# Side-chain swaps in a minibinder against a Rhodospirillales sulfurtransferase

The target is a sulfurtransferase from Rhodospirillales, possibly a single domain of the protein.

Target sequence: MSGGTLSDATTVRTSSSEGYAGDIPAAETWQHLAGDTEAVLVDVRTNAEWSYVGVPDLTSLDKRPLNVSWKLFPAMTENADFQGQLEAAGLQPGQRLFFLCRSGVRSRAAARAMTEAGLGPCYNISDGFEGDRSEAKRRGAMGGWRHAGLPWVQE

Its site includes a helical stretch bearing Asn47, Ala48, Glu49 and Tyr52, a loop running through Phe73, Pro74, Ala75 and Met76, and polar residues such as Arg102, Ser103, Glu130 and Arg133. The binder is a 65-residue miniprotein.

Starting binder: MRNYRDSGFSYRERLYFLLGRISDFDPAYVRGFYPYSEEEIKERIKERIRDDEELRELFDRLIGD

All structures here, and all gains, losses and neutral effects, are computed rather than measured. Each step swaps binder residues in the best design so far and is judged against that design.

## Step 1: Phe9 to Met

The swap gives a large predicted loss. Phe9, in a binder loop, lies against target Asn47, Ala48, Tyr52 and Phe73. With Met, the complex cannot be modelled reliably, so its contacts are unknown. A flexible chain may be a poor substitute for a flat ring between two target aromatics.

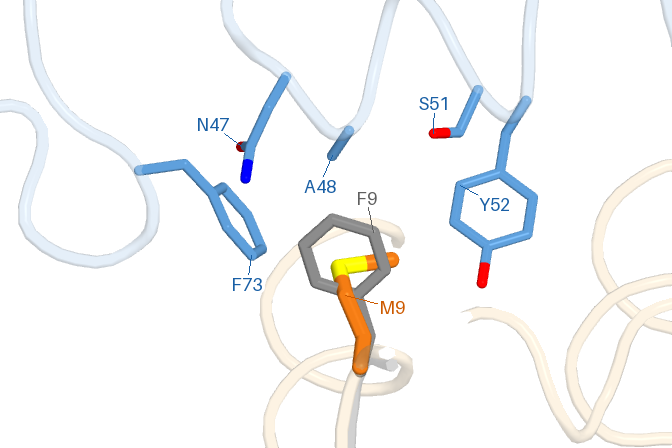
Phe9 to Met near target Asn47, Ala48, Ser51, Tyr52 and Phe73, with the old side chain gray, the new one orange and target residues blue. In every panel, a dashed line is a polar contact in that particular model; a bond that most other predictions lack is treated as absent in the text.

## Step 2: Phe9 to Val, Arg14 to Leu, Phe25 to Tyr

This combination ranks lower, and its placement on the target is uncertain. All three positions had contacts to lose: Phe9 as above, Arg14 with target Tyr52, and Phe25 with target Glu49, Met76 and Arg102. Their effects cannot be separated.

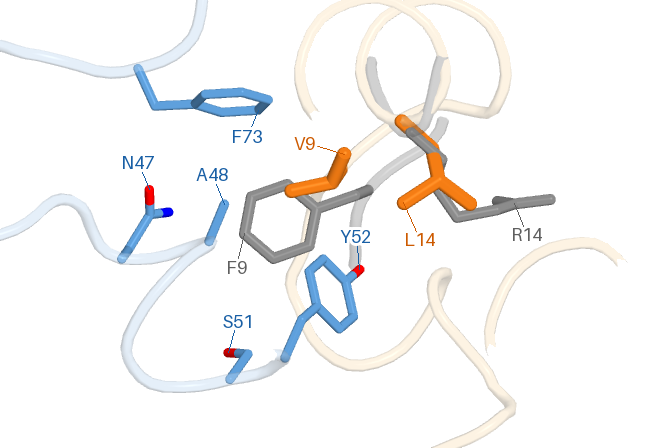
Phe9 to Val and Arg14 to Leu, with target Asn47, Ala48, Ser51, Tyr52 and Phe73.

## Step 3: Pro27 to Gly, Gly32 to Ala

The pair is favored by the calculation and is carried forward. Both sit in the binder's second helix. Pro27 rested on target Met76, whereas Gly only grazes Ala75 and Met76; position 32 has no lasting contact either way.

Elsewhere, binder Tyr16 reaches target Phe73, Asp24 hydrogen-bonds to target Ser103, and Arg31 to the target's Ala75 backbone, while Arg61 loses its bond to the target's Tyr52 backbone. Gly may let the helix settle differently and Ala may stabilize it, but neither is tested alone.

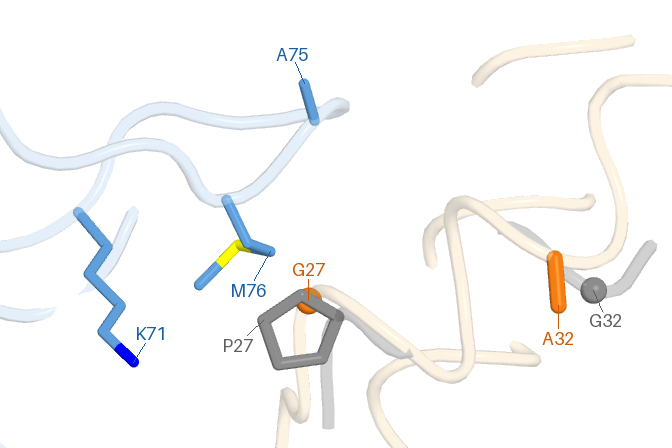
Pro27 to Gly and Gly32 to Ala, with target Lys71, Ala75 and Met76.

## Step 4: Gly27 to Pro, Arg50 to Glu

The result is a predicted loss. Pro regains target Met76, and position 50, in the third helix, has no stable contact before or after. However, the binder loses Tyr16's contact with target Phe73, Asp24's with Ser103 and Phe25's with Arg106. The first two arrived with Gly27, suggesting that Pro hinders them, though Glu50 could also contribute.

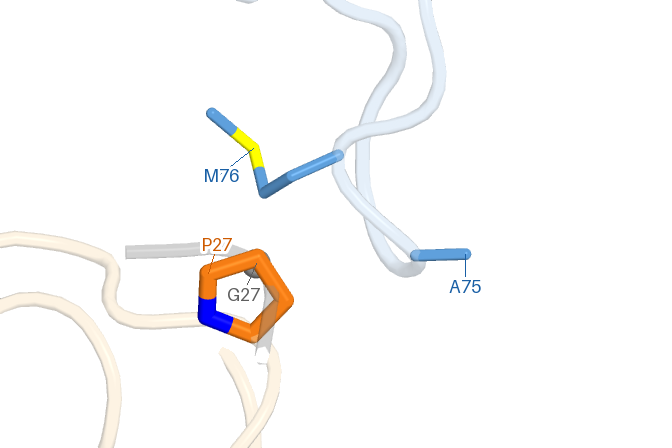
Gly27 to Pro beside target Ala75 and Met76.

## Step 5: Arg14 to Gln

Gln is predicted to be deleterious. Like Arg, it leans on target Tyr52 from the first helix, and it even adds a hydrogen bond there. The contacts do not explain the loss; Arg's length or charge may matter.

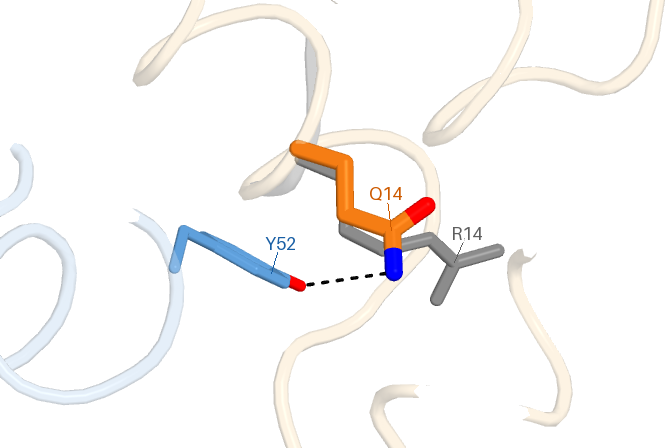
Arg14 to Gln beside target Tyr52.

## Step 6: Val30 to Lys

The calculation disfavors this swap. Val30, in the second helix, brushes target Pro74, while Lys finds no steady partner. Binder Arg21 gains a salt bridge to target Glu49, but Tyr16 loses target Phe73, and Asp24 loses both Arg102 and Ser103. A long, charged side chain here seems to unsettle other parts of the interface.

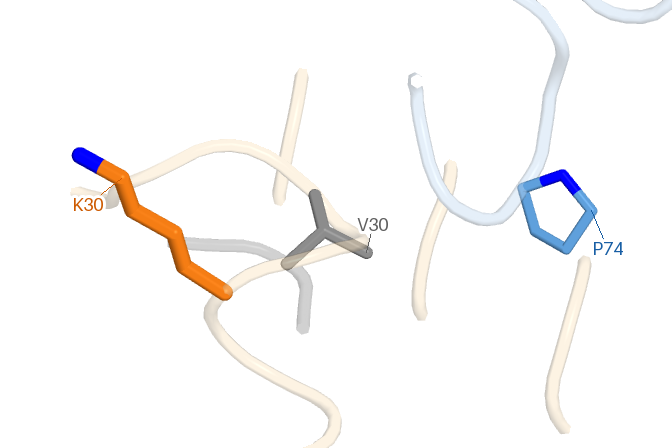
Val30 to Lys near target Pro74.

## Step 7: Phe9 to Val, Glu13 to Lys

Together these are predicted to be severely damaging. Val holds none of Phe9's target contacts, probably because it is too short. Lys13, in the first helix, keeps Glu's contact with target Phe73 and adds Pro74, while reversing the charge. Binder Ser7 also lets go of target Tyr52, and Tyr16 of Phe73. The emptied position 9 is a plausible cause, but is not isolated.

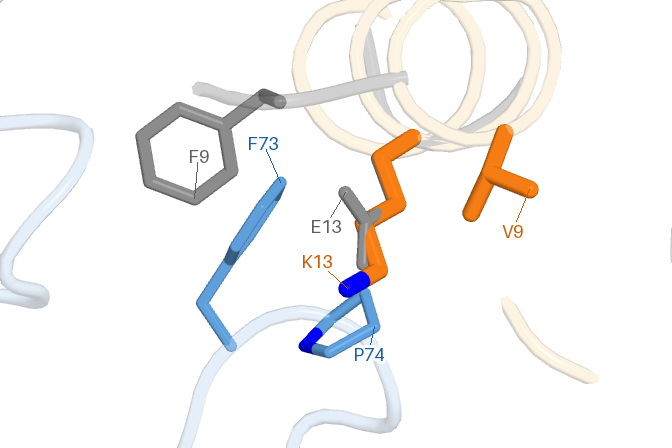
Phe9 to Val and Glu13 to Lys, with the old binder laid onto the new pose and target Phe73 and Pro74 drawn.

## Step 8: Phe9 to Tyr, Asp24 to Asn, Glu54 to Arg

The design ranks far lower. Tyr9 keeps target Ala48, Tyr52 and Phe73 but misses Asn47. Asn24, in a loop, still hydrogen-bonds to target Ser103 but, being neutral, forfeits the salt bridge to Arg102. In the fourth helix, position 54 trades one like-charge neighbor, target Glu130, for another, Arg146. Binder Tyr16 also leaves target Phe73. Any of the swaps could contribute.

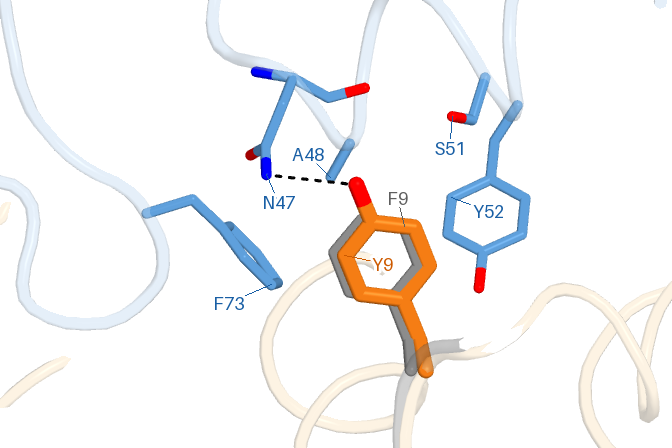
Phe9 to Tyr among target Asn47, Ala48, Ser51, Tyr52 and Phe73.

## Step 9: Phe17 to Trp, Glu54 to Lys

A predicted loss follows. Phe17, in the first helix, nestles against target Ala48, Glu49, Tyr52 and Phe73; Trp keeps these and adds Val53. Lys54 removes the like-charge pairing with target Glu130 but finds no partner. Although binder Phe9 gains target Ser51, Tyr16 loses target Phe73, Asp24 loses Ser103 and Phe25 loses Glu49. The bigger ring may displace its neighbors.

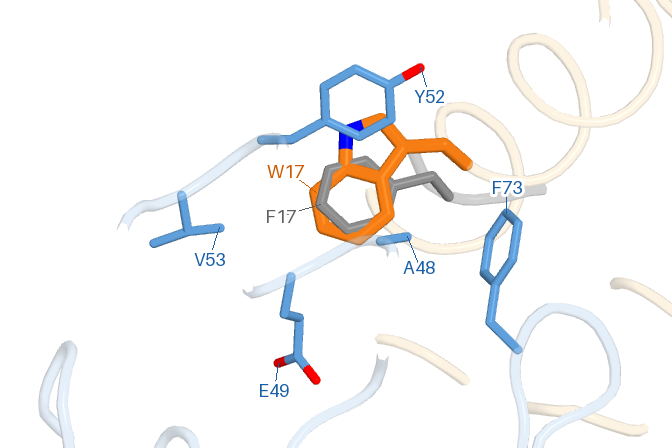
Phe17 to Trp among target Ala48, Glu49, Tyr52, Val53 and Phe73.

## Step 10: Glu13 to Phe

This swap is strongly disfavored by the calculation. Glu13 touches target Phe73, and Phe touches both Phe73 and Pro74, so the contacts offer no explanation. An aromatic ring looks suited to this nonpolar loop, but the position may need Glu's charge or slimmer shape.

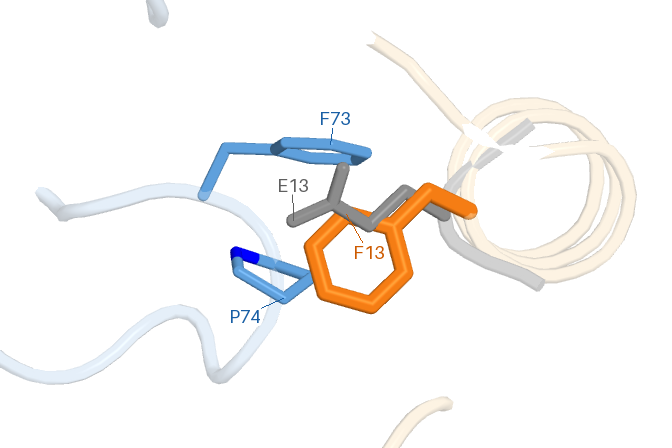
Glu13 to Phe beside target Phe73 and Pro74.

## Step 11: Glu13 to Phe, Phe17 to Tyr, Tyr34 to Glu

The predicted loss is large, and no trustworthy complex emerges. Glu13 and Phe17 shared target Phe73, while Tyr34, in the second helix, lay against target Ala75 and hydrogen-bonded to its backbone. Phe13 alone already ranks far lower, so little can be learned about the other two swaps.

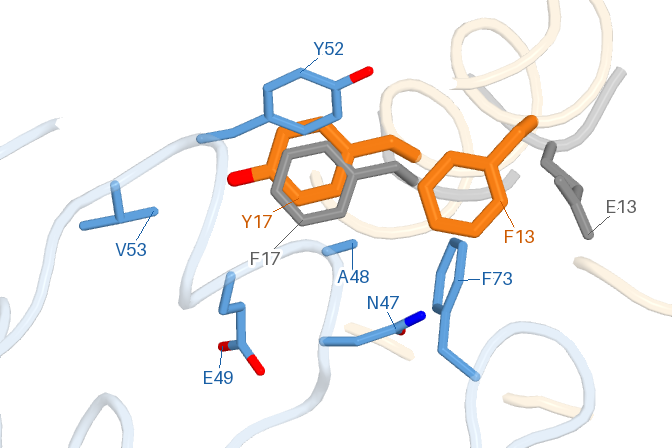
Phe17 to Tyr and Glu13 to Phe, with target Asn47, Ala48, Glu49, Tyr52, Val53 and Phe73.

## Step 12: Pro35 to Gly

Gly is predicted to be beneficial, and this becomes the best design so far. Neither residue holds the target from this loop position. Yet near the binder's N-terminus, Arg2 now meets target Glu155 and Tyr4 makes backbone hydrogen bonds with target Tyr52. The effect appears indirect, perhaps because a more flexible loop lets the binder seat itself better.

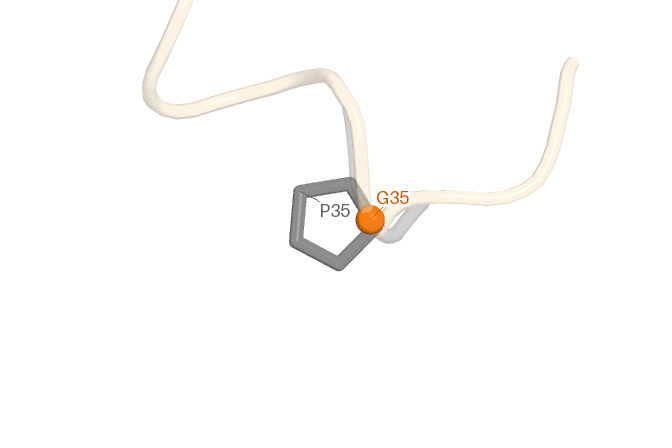
Pro35 to Gly, with no target residue close enough to draw.

## Step 13: Phe17 to Leu, Glu54 to Tyr

These swaps rank far lower and leave the binding mode unresolved. Leu replaces the ring that met four target residues with a smaller, branched group. Tyr removes the charge of Glu54, which in the best design so far forms a salt bridge with target Arg133. Either change could be costly.

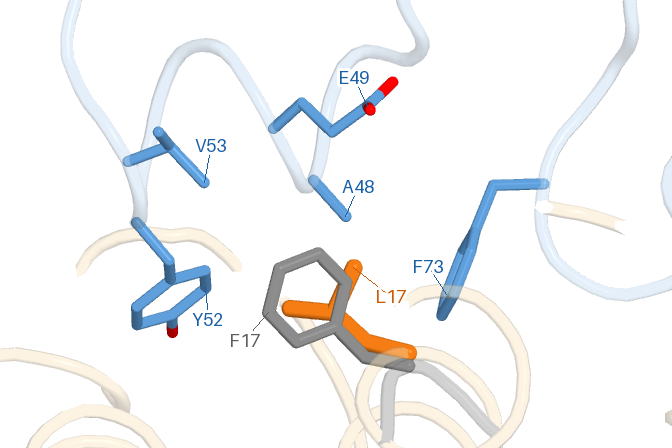
Phe17 to Leu, with target Ala48, Glu49, Tyr52, Val53 and Phe73.

## Step 14: Asp60 to Arg

The charge reversal is predicted to be damaging. Neither side chain makes a persistent target contact from this spot in the fourth helix, so contacts cannot account for it. The binder's own stability or overall charge may be involved.

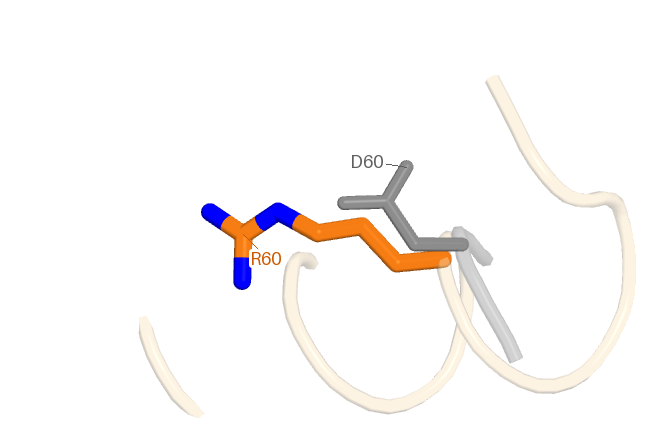
Asp60 to Arg, with no target residue near enough to be shown.

## Step 15: Phe17 to Trp

On its own, Trp brings a large predicted loss. It again adds target Val53 to Phe's contacts, and again binder Tyr16 loses target Phe73 and Asp24 loses Ser103. Binder Arg21 also drops its backbone hydrogen bond with target Arg102. This strengthens the inference that excess bulk at 17 disturbs the surrounding interface.

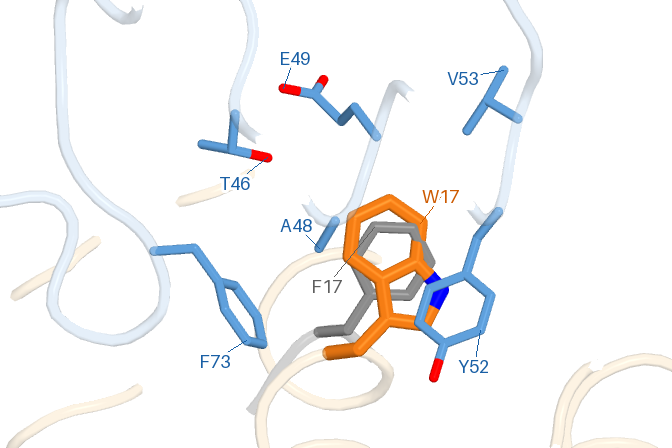
Phe17 to Trp among target Thr46, Ala48, Glu49, Tyr52, Val53 and Phe73.

## Step 16: Phe9 to Ile, Phe25 to Asp

The calculation strongly disfavors the pair. Ile keeps target Ala48 and Tyr52 but not Asn47 or Phe73. Phe25, in a loop, spanned target Glu49, Met76, Arg102 and Arg106; Asp holds none of them, despite the two arginines. That patch probably wants a broad nonpolar face more than an opposite charge. Binder Tyr4 also loses hydrogen bonds to target Tyr52 and Gln154. The cost cannot be divided between the swaps.

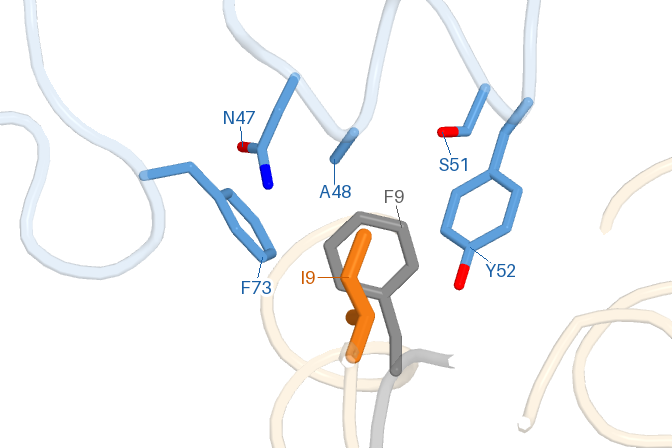
Phe9 to Ile among target Asn47, Ala48, Ser51, Tyr52 and Phe73.

## Step 17: Arg2 to Val, Asp24 to Glu, Tyr34 to Val

The trio is predicted to be highly deleterious. Val2 keeps target Gln154 but loses Glu155. The longer Glu24 retains the salt bridge to target Arg102 without the hydrogen bond to Ser103, and Val34 gives up target Ala75. Binder Tyr4 and Arg21 lose hydrogen bonds to target Gln154 and Arg102, respectively. New contacts from binder Val30 to target Ala75 and Met76, and from Leu55 to target Arg133, apparently do not compensate.

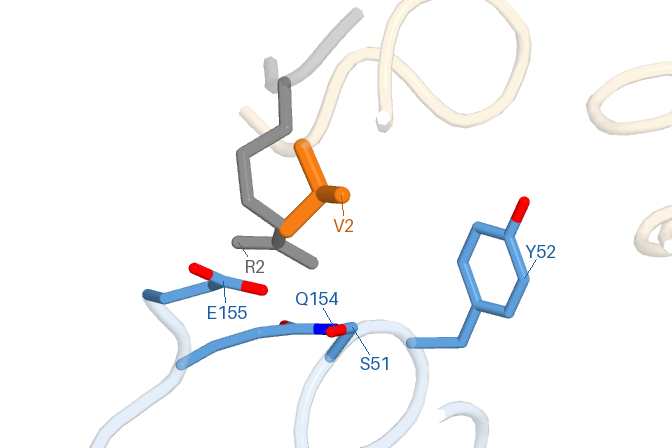
Arg2 to Val, with target Ser51, Tyr52, Gln154 and Glu155.

## Step 18: Asp6 to Asn, Tyr34 to Asn, Tyr36 to Leu

Here there is a predicted gain, and all three swaps are kept. Loop positions 6 and 36 have no steady target contact before or after, and Asn34 abandons Tyr's hold on target Ala75. Binder Val30 now meets Ala75 and Phe9 adds target Ser51, while Arg2 loses Glu155. Tyr34's contacts thus seem dispensable in this setting, though no single swap can be credited.

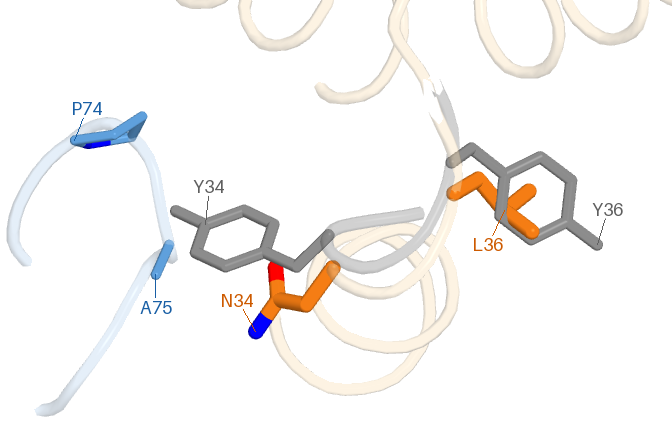
Tyr34 to Asn and Tyr36 to Leu, with target Pro74 and Ala75.

## Step 19: Tyr16 to Lys, Arg21 to Lys, Asp24 to Gly

This design ranks much lower. In the first helix, Lys16 still touches target Phe73 and Pro74, but without a ring. Lys21 keeps the salt bridge to target Glu130 and sheds Arg's like-charge pairing with Arg102, but also the backbone hydrogen bond to it. Gly24 loses both the Arg102 salt bridge and the Ser103 hydrogen bond. Binder Phe9 loses target Ser51, and Val30 and Arg31 no longer rest against target Ala75. The thinned polar network is a likely contributor.

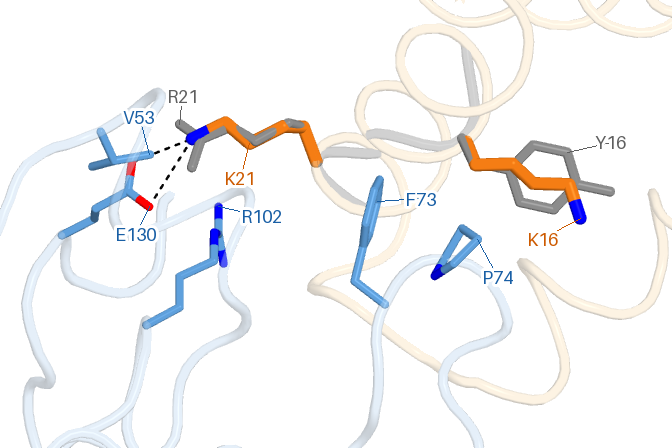
Arg21 to Lys and Tyr16 to Lys, with target Val53, Phe73, Pro74, Arg102 and Glu130.

## The resulting design

The overall best comes from step 18. It ranks far higher than the start and has a confidently predicted interface. It carries Asp6 to Asn, Pro27 to Gly, Gly32 to Ala, Tyr34 to Asn, Pro35 to Gly and Tyr36 to Leu.

Final binder: MRNYRNSGFSYRERLYFLLGRISDFDGAYVRAFNGLSEEEIKERIKERIRDDEELRELFDRLIGD

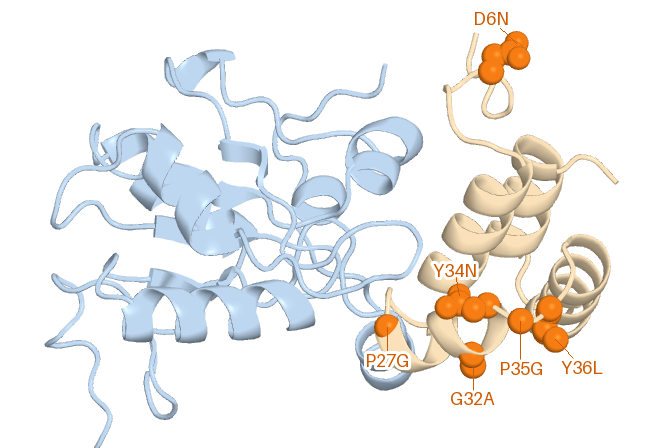
The final complex, with the target pale blue, the binder pale orange and side chains that differ from the start as orange spheres.

## What this target wants from a binder

The predictions favor Phe at binder positions 9 and 17, both contacting target Ala48, Tyr52 and Phe73. Every design replacing either ranks lower, though only Met9 and Trp17 are tested alone. Around them, binder Tyr4, Ser7 and Leu62 meet target Tyr52, while Glu13 and Tyr16 cover target Phe73 and Pro74. Arg is preferred to Gln at 14, and Glu to Phe at 13.

On the polar side, the favored arrangement has binder Asp24 reaching both target Arg102 and Ser103, Phe25's ring beside the target's arginines, Arg21 paired with target Glu130, and Asp52 and Glu54 with target Arg133. Binder Val30 and Arg31 hold target Ala75. Support for most of these comes from contacts and combined swaps, so it is less certain.

The predicted gains come from the periphery, including Gly in place of Pro at 35 and, alongside Ala32, at 27. The calculations argue against resizing the central rings, weakening Asp24's two interactions, and placing Lys at 30 or Arg at 60. They also warn against choosing a side chain just for an added contact: Phe13, Gln14 and Trp17 each add one, and each ranks lower.